The target was an SMc04008-like domain-containing protein from Alphaproteobacteria, possibly a single domain of a larger chain.

Target sequence: MTPEIDDKTAAAAFRRLIKHLQHRTDAQNVDLMGLAGFCRNCLGDWVSEASSGTLDREAARHAVYGMPYAEFKARYQQPATAEQLARMDASVAKNRHREELLDEALDESFPASDPPSMTEPGSKD

Its site combined helical residues, including V30, M33, R57, R61, Y69, K73, L85, M88 and D89, with loop residues such as C39 and Q77 to A80. The binder was a nanobody, numbered sequentially along its chain rather than by an antibody convention.

Starting sequence: QVQLQESGGGLVQAGGSLRLSCAASGNILSFAGLGWYRQAPGKERELVASIRSSGSTNYADSVKGRFTISRDNAKNTVYLQMNSLKPEDTAVYYCAAADYNGFKDFEPPDEDDTYWGQGTQVTVSS

Backbone model:
């Protein structure tokens, strides 16, 4: 049985996660995507989705990056190598299989009160 | 600071062929994807063809078998070979390059992470 993490604990842990990523300006999004199939932009998208659109994408990205997204890109983003892009593509392909299974499960549940679904990078709805 | 410049558009009769070129100022191998979009008057911009860094290609159903996307890495250039042209192919064609942050299979492109050329007009007369 998996222990449950209440909302307060999850929120505190998430805030620590984004602070850590804000500090690690050397960690390129292409490498995060290649390793784990998500990056800072994915976290921004998830924040915006969880807010039901109250935070638009730019505001959510600003919160995750700790600065305007365009500024972070200009200061810290490096050009990707062919190896980084290949690893990213392979990693993102794994996300699509997972998203297909989630979509099938949601079709069996149809209460109008369900929150908006979260999406992974490179996934289809 | 990526600049994309299309060329090769023009007027052509139905059934004819045209080759579009897109010259990039940056290294095209560092992009997650490259592609061609088109926009006819009063219509939304739509994907025509894309090529990933791996070389994998994707085409709109309306152009499959008639159009071919390719790239020449040494010349830093992307091409769209358009054969068997039809009047409904008339549009402004745009070259696009997607940064790895905006890579969502090009639909719809993330404006913050997609670079666009200025476009080249293709007109197909009957």

All structures and effects on binding were computed from modelled interfaces, not measured. Each trial was compared with the baseline, the best design up to that point.

The first trial paired L29I in CDR1 with D113R in CDR3 and was predicted to impair binding severely. The binder's D113 had hydrogen-bonded to the target's Y69 and formed a salt bridge with its K73, whereas L29 only grazed the surface. The variant could not be placed reliably. Arginine facing lysine was a plausible cause, although the two mutations were not separated.

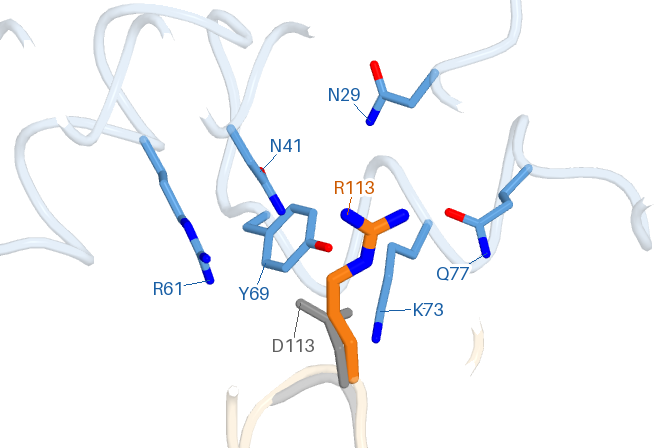
D113R laid onto the earlier pose near target Y69 and K73, with the old side chain gray, the new one orange and target residues blue. These views use one predicted model apiece and draw its polar contacts as dashes; some don't hold up in repeat predictions, and the text doesn't count them.

S30K in CDR1 with D105P in CDR3 also impaired predicted binding and left the pose uncertain. The binder's S30 had barely reached the target, while D105 paired with target R96. Proline removes that charge and restricts the backbone, but the new lysine could also have contributed.

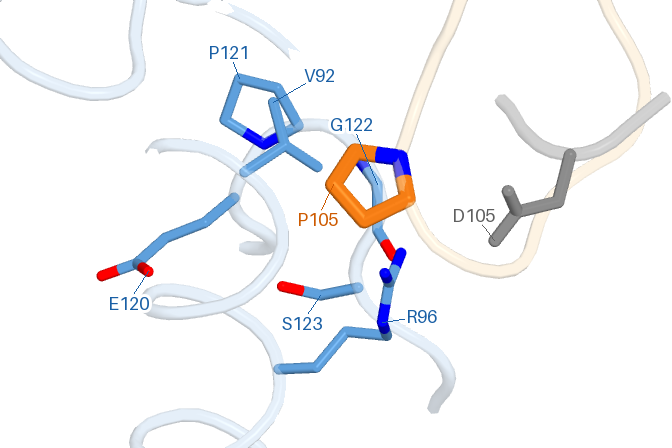
D105P laid onto the earlier pose near target V92 and R96.

D105Y and D113E together left predicted binding about the same. The pose shifted, and the tyrosine traded the R96 salt bridge for packing against target W46 and N95. The glutamate kept its hold on target Y69 and K73 and added a hydrogen bond to N41. The starting design remained the baseline.

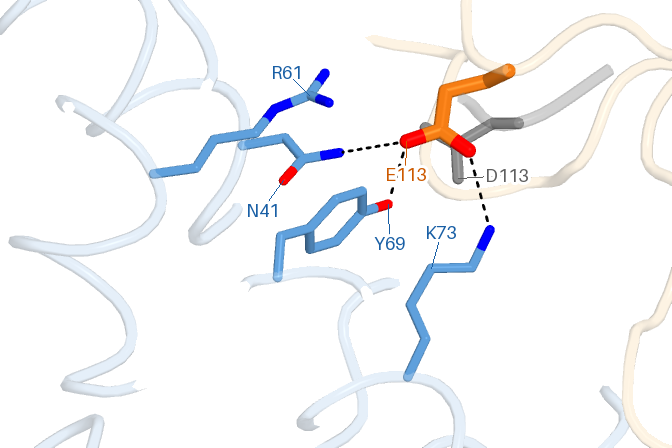
D113E with target N41, R61, Y69 and K73.

F103H, in CDR3, was predicted to improve binding and became the baseline. Phenylalanine had only brushed target G122, but histidine lay against target M33 and C39. The smaller, more polar ring probably fitted better beside these sulfur-containing side chains.

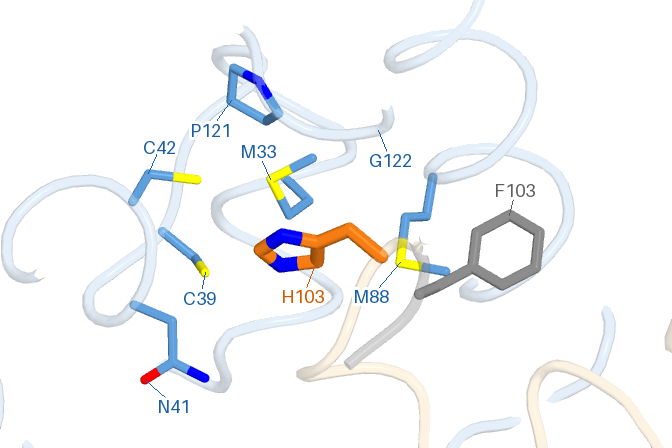
F103H with target M33, C39 and G122.

Tried alone, D113E made no appreciable difference to predicted binding and was not kept. The longer acid retained the contacts with target Y69 and K73 and also reached R61, suggesting that either carboxylate suited this basic patch.

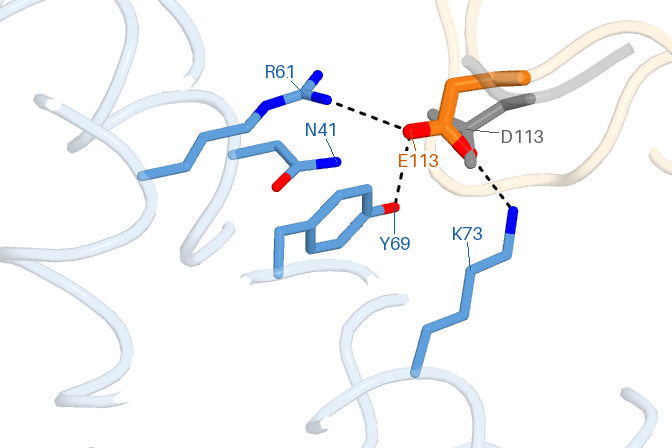
D113E with target R61, Y69 and K73.

Combining S30R with D110G in CDR3 sharply impaired predicted binding. No dependable pose emerged. Glycine gave up a salt bridge to target R57 and would loosen the loop, while arginine put a long cation near the target's uncharged P79, A80 and L85. Either could have been responsible.

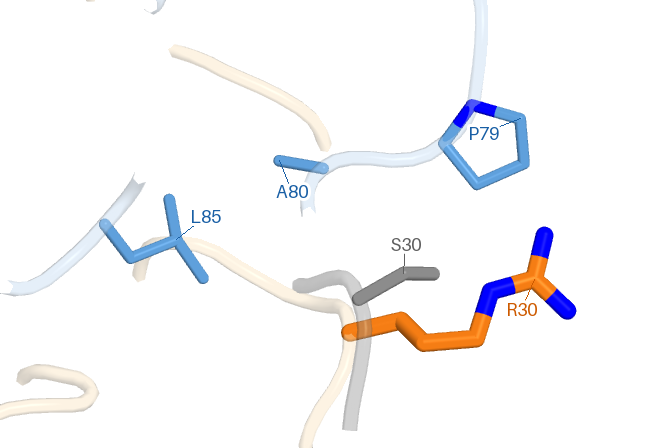
S30R with target P79, A80 and L85.

D112W, in CDR3, was predicted to impair binding greatly. The aspartate had formed salt bridges with target R57 and R61, and its backbone had bonded to K73. The variant had no convincing placement, perhaps because the broad, rigid indole did not fit among those side chains.

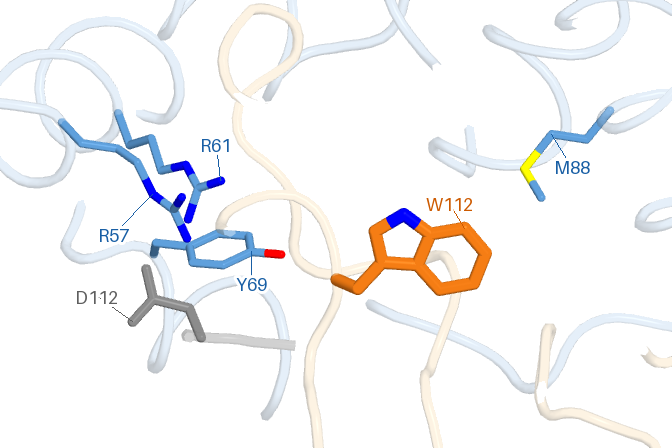
D112W laid onto the earlier pose near target R57, R61 and Y69.

With S30N and F31L in CDR1, predicted binding improved, and both were carried forward. The new side chains touched the target only lightly, asparagine along Q77 to A80 and leucine at L85. Elsewhere, the binder's L29 settled against target P79, and its R52 and S54 engaged D89, although D110 lost its bridge to R57. The pair may have helped by reseating neighbouring loops.

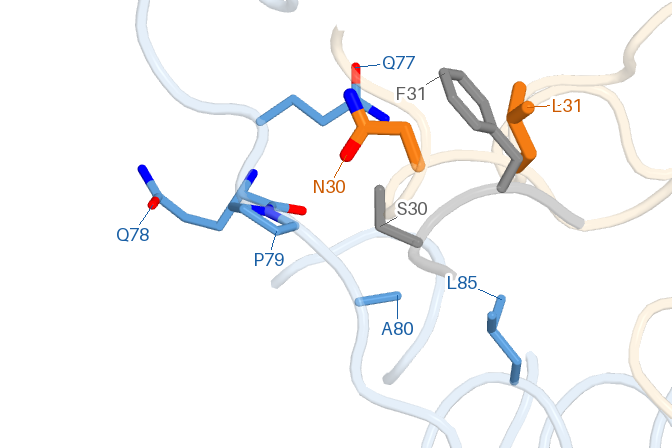
S30N and F31L with target Q77 to A80 and L85.

A large impairment of binding was predicted for L31R. Arginine made only glancing contact with target A80 and L85, a nonpolar surface offering no countercharge. The binder also lost the packing of L29 and the hydrogen bonds from D99 to target Q77 and from Y100 to target Q28, suggesting that the disturbance spread into CDR3.

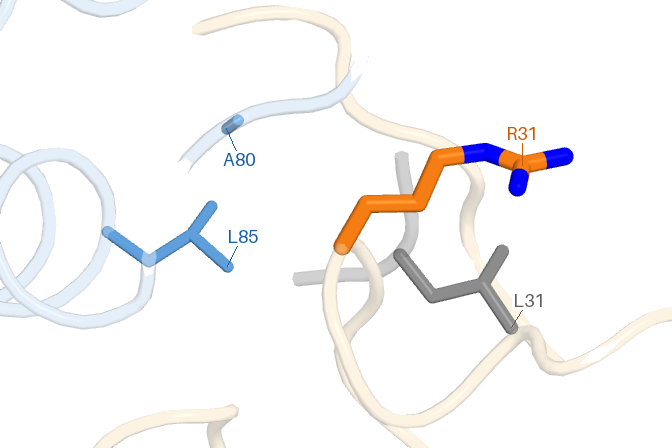
L31R with target A80 and L85.

L29A improved predicted binding and joined the baseline. Alanine still rested on target P79, although leucine's backbone hydrogen bond to A80 was absent from this model. A methyl group evidently sufficed for packing, but the contacts did not explain the gain.

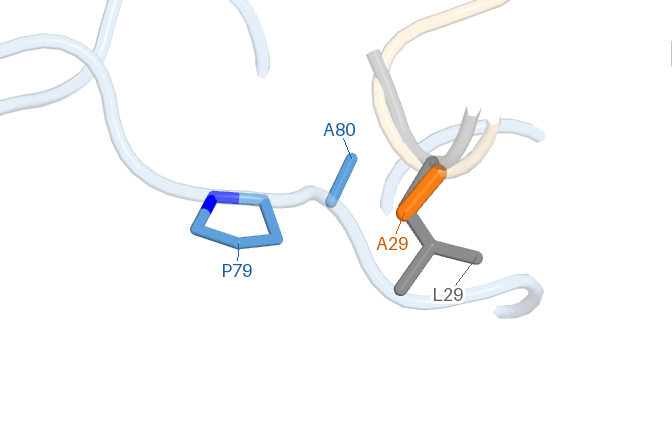
L29A with target P79 and A80.

F106L with P108E, both in CDR3, was predicted to impair binding. Neither position held a steady contact with the target before or after. The effect was presumably indirect, possibly through loss of the proline's restraint on loop shape.

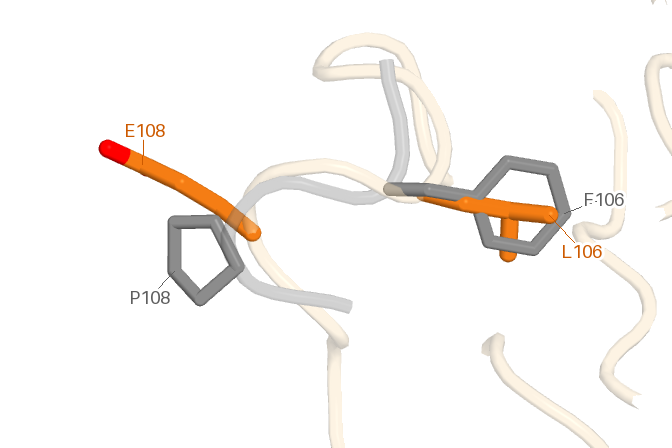
P108E and F106L, with no target residue close enough to draw.

When D99L and H103L were made together in CDR3, predicted binding was badly impaired. The binder's D99 had hydrogen-bonded to target Q77, and H103 had lain against target M33 and C42. Leucine offers neither a polar group nor a flat ring, but without a reliable pose the two losses could not be weighed.

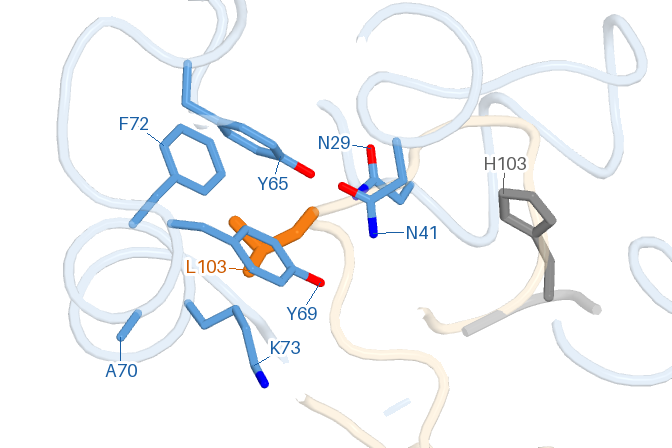
H103L laid onto the earlier pose, with target residues including N29, N41 and Y69.

S56R in CDR2 with K104G in CDR3 was predicted to improve binding, and both entered the baseline. Where serine had made no steady contact, arginine formed a salt bridge with target D89. Glycine surrendered a bridge to target D45 and only skimmed M88, while the binder's D99 gained a bridge to K73. New charge pairing and a more flexible loop could each have helped.

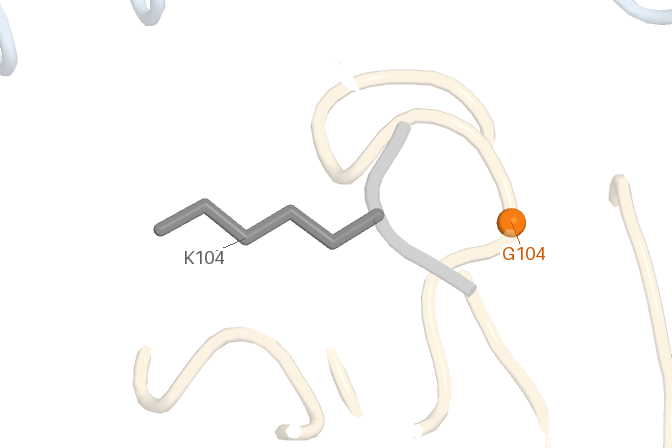
K104G, with the old binder laid onto the new pose and no target residue close enough to draw.

F106L by itself left predicted binding essentially unchanged and was not adopted. Neither side chain engaged the target steadily. This pointed to P108E as the likelier cause of the earlier impairment, though the baseline had since changed.

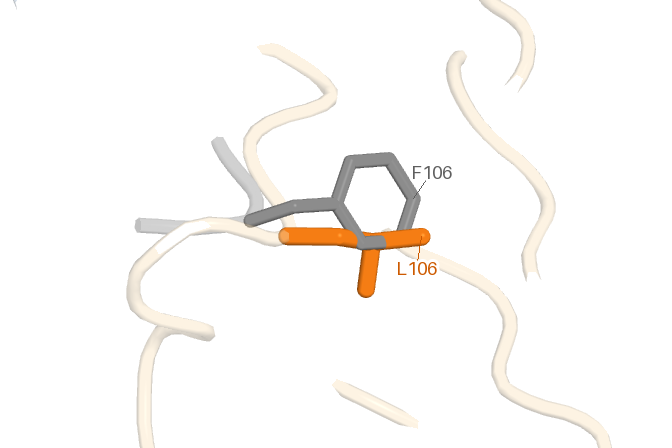
F106L, with no target residue close enough to draw.

Y100K, in CDR3, brought a severe predicted impairment of binding. The tyrosine had packed against target V30, Q77, A80, L85 and M88 while hydrogen-bonding to Q28 and the backbone of Q78. The variant found no credible pose, probably because a slender, charged chain could not replace a ring in this largely nonpolar pocket.

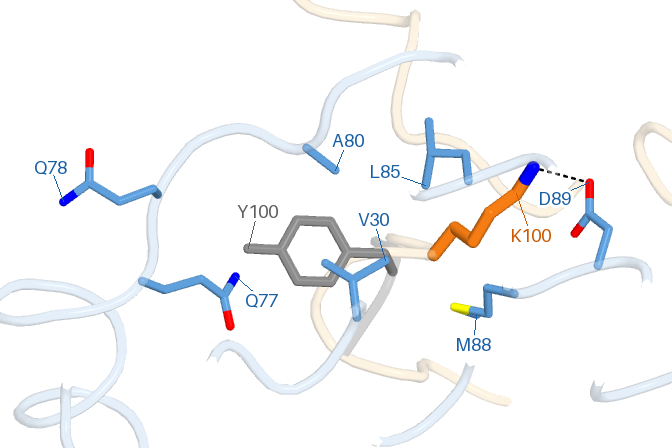
Y100K with target V30, Q77, A80, L85 and M88.

Predicted binding held about steady with D112M, so the baseline stood. Methionine gave up the salt bridges to target R57 and R61 but packed along both, as well as E58 and Y69. It also removed a like-charge pairing with E58, and the binder's D110 regained R57. Charge thus seemed dispensable here, making bulk the likelier problem with tryptophan.

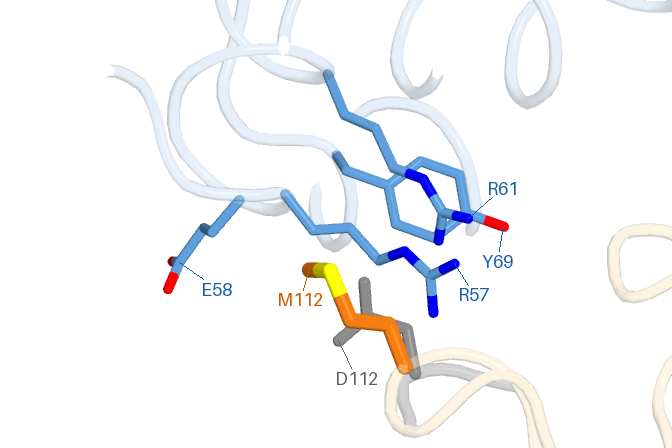
D112M with target R57, E58, R61 and Y69.

D99A with Y100F was predicted to impair binding heavily, and the pose became uncertain. Alanine could not maintain the aspartate's bonds to target K73 and Q77, and phenylalanine kept the ring but lacked the hydrogen-bonding hydroxyl. These polar links probably mattered, though their shares were unresolved.

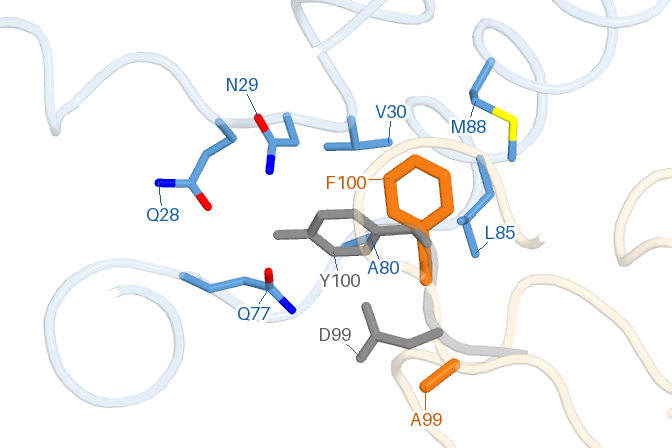
Y100F and D99A with target Q28, V30, Q77 and M88.

A32W in CDR1 with Y100H also strongly impaired predicted binding. Tryptophan spread over target L85, M88, D89 and V92, where alanine had made little contact. Histidine bonded to target Q77 but lost tyrosine's links to Q28, Q78 and M88, and the binder's N101 lost its hydrogen bond to target N29. The added bulk may have crowded the interface or simply failed to offset those losses.

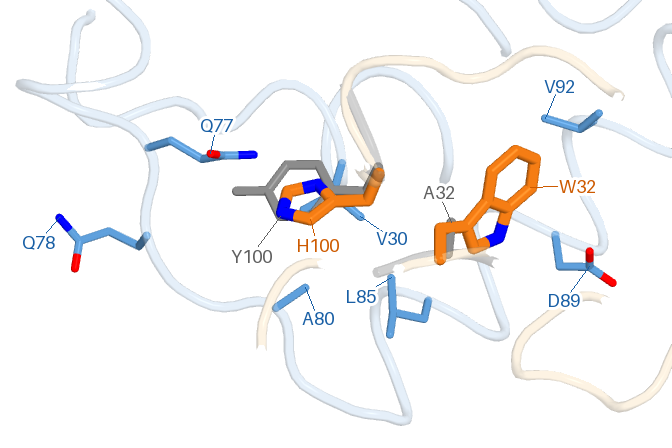
Y100H and A32W with target V30, Q77, L85, D89 and V92.

The best design overall carried L29A, S30N, F31L, S56R, F103H and K104G. It was predicted to bind far better than the start, with a confidently modelled interface.

Final sequence: QVQLQESGGGLVQAGGSLRLSCAASGNIANLAGLGWYRQAPGKERELVASIRSSGRTNYADSVKGRFTISRDNAKNTVYLQMNSLKPEDTAVYYCAAADYNGHGDFEPPDEDDTYWGQGTQVTVSS

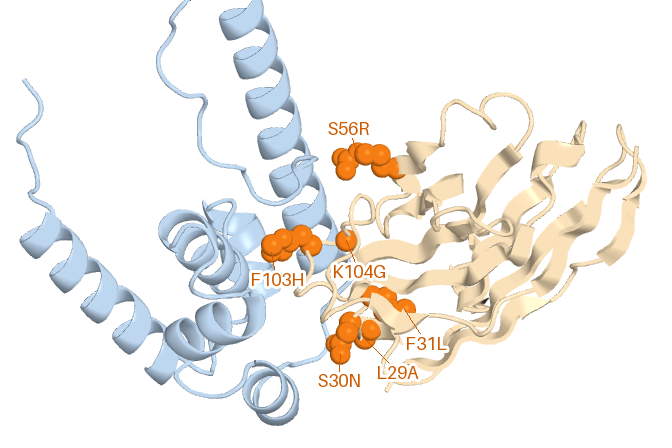
The final complex, with the target pale blue, the binder pale orange and the mutated side chains as orange spheres.

The predictions favored an interface centred on CDR3, with tyrosine at binder position 100 filling the pocket around target V30, L85 and M88 and bonding to Q28 and Q78. Beside it, D99 engaged target K73 and Q77, the never-mutated N101 bonded to target N29, N41 and Y69, and histidine suited position 103 against M33 and C39. The target's R57, R61 and K73 were met by an acidic stretch at binder positions 110 to 113, where 113 accepted either acid and 112 tolerated methionine. At the edges, the favored design placed small or moderate uncharged residues in CDR1 and the CDR2 arginines R52 and R56 against target D89.

The predictions argued against replacing Y100, or placing tryptophan at 112 or arginine at 31. Less certainly, because these came in pairs, they disfavored cations at 30 or 113, tryptophan at 32, and the loss of D99 or P108.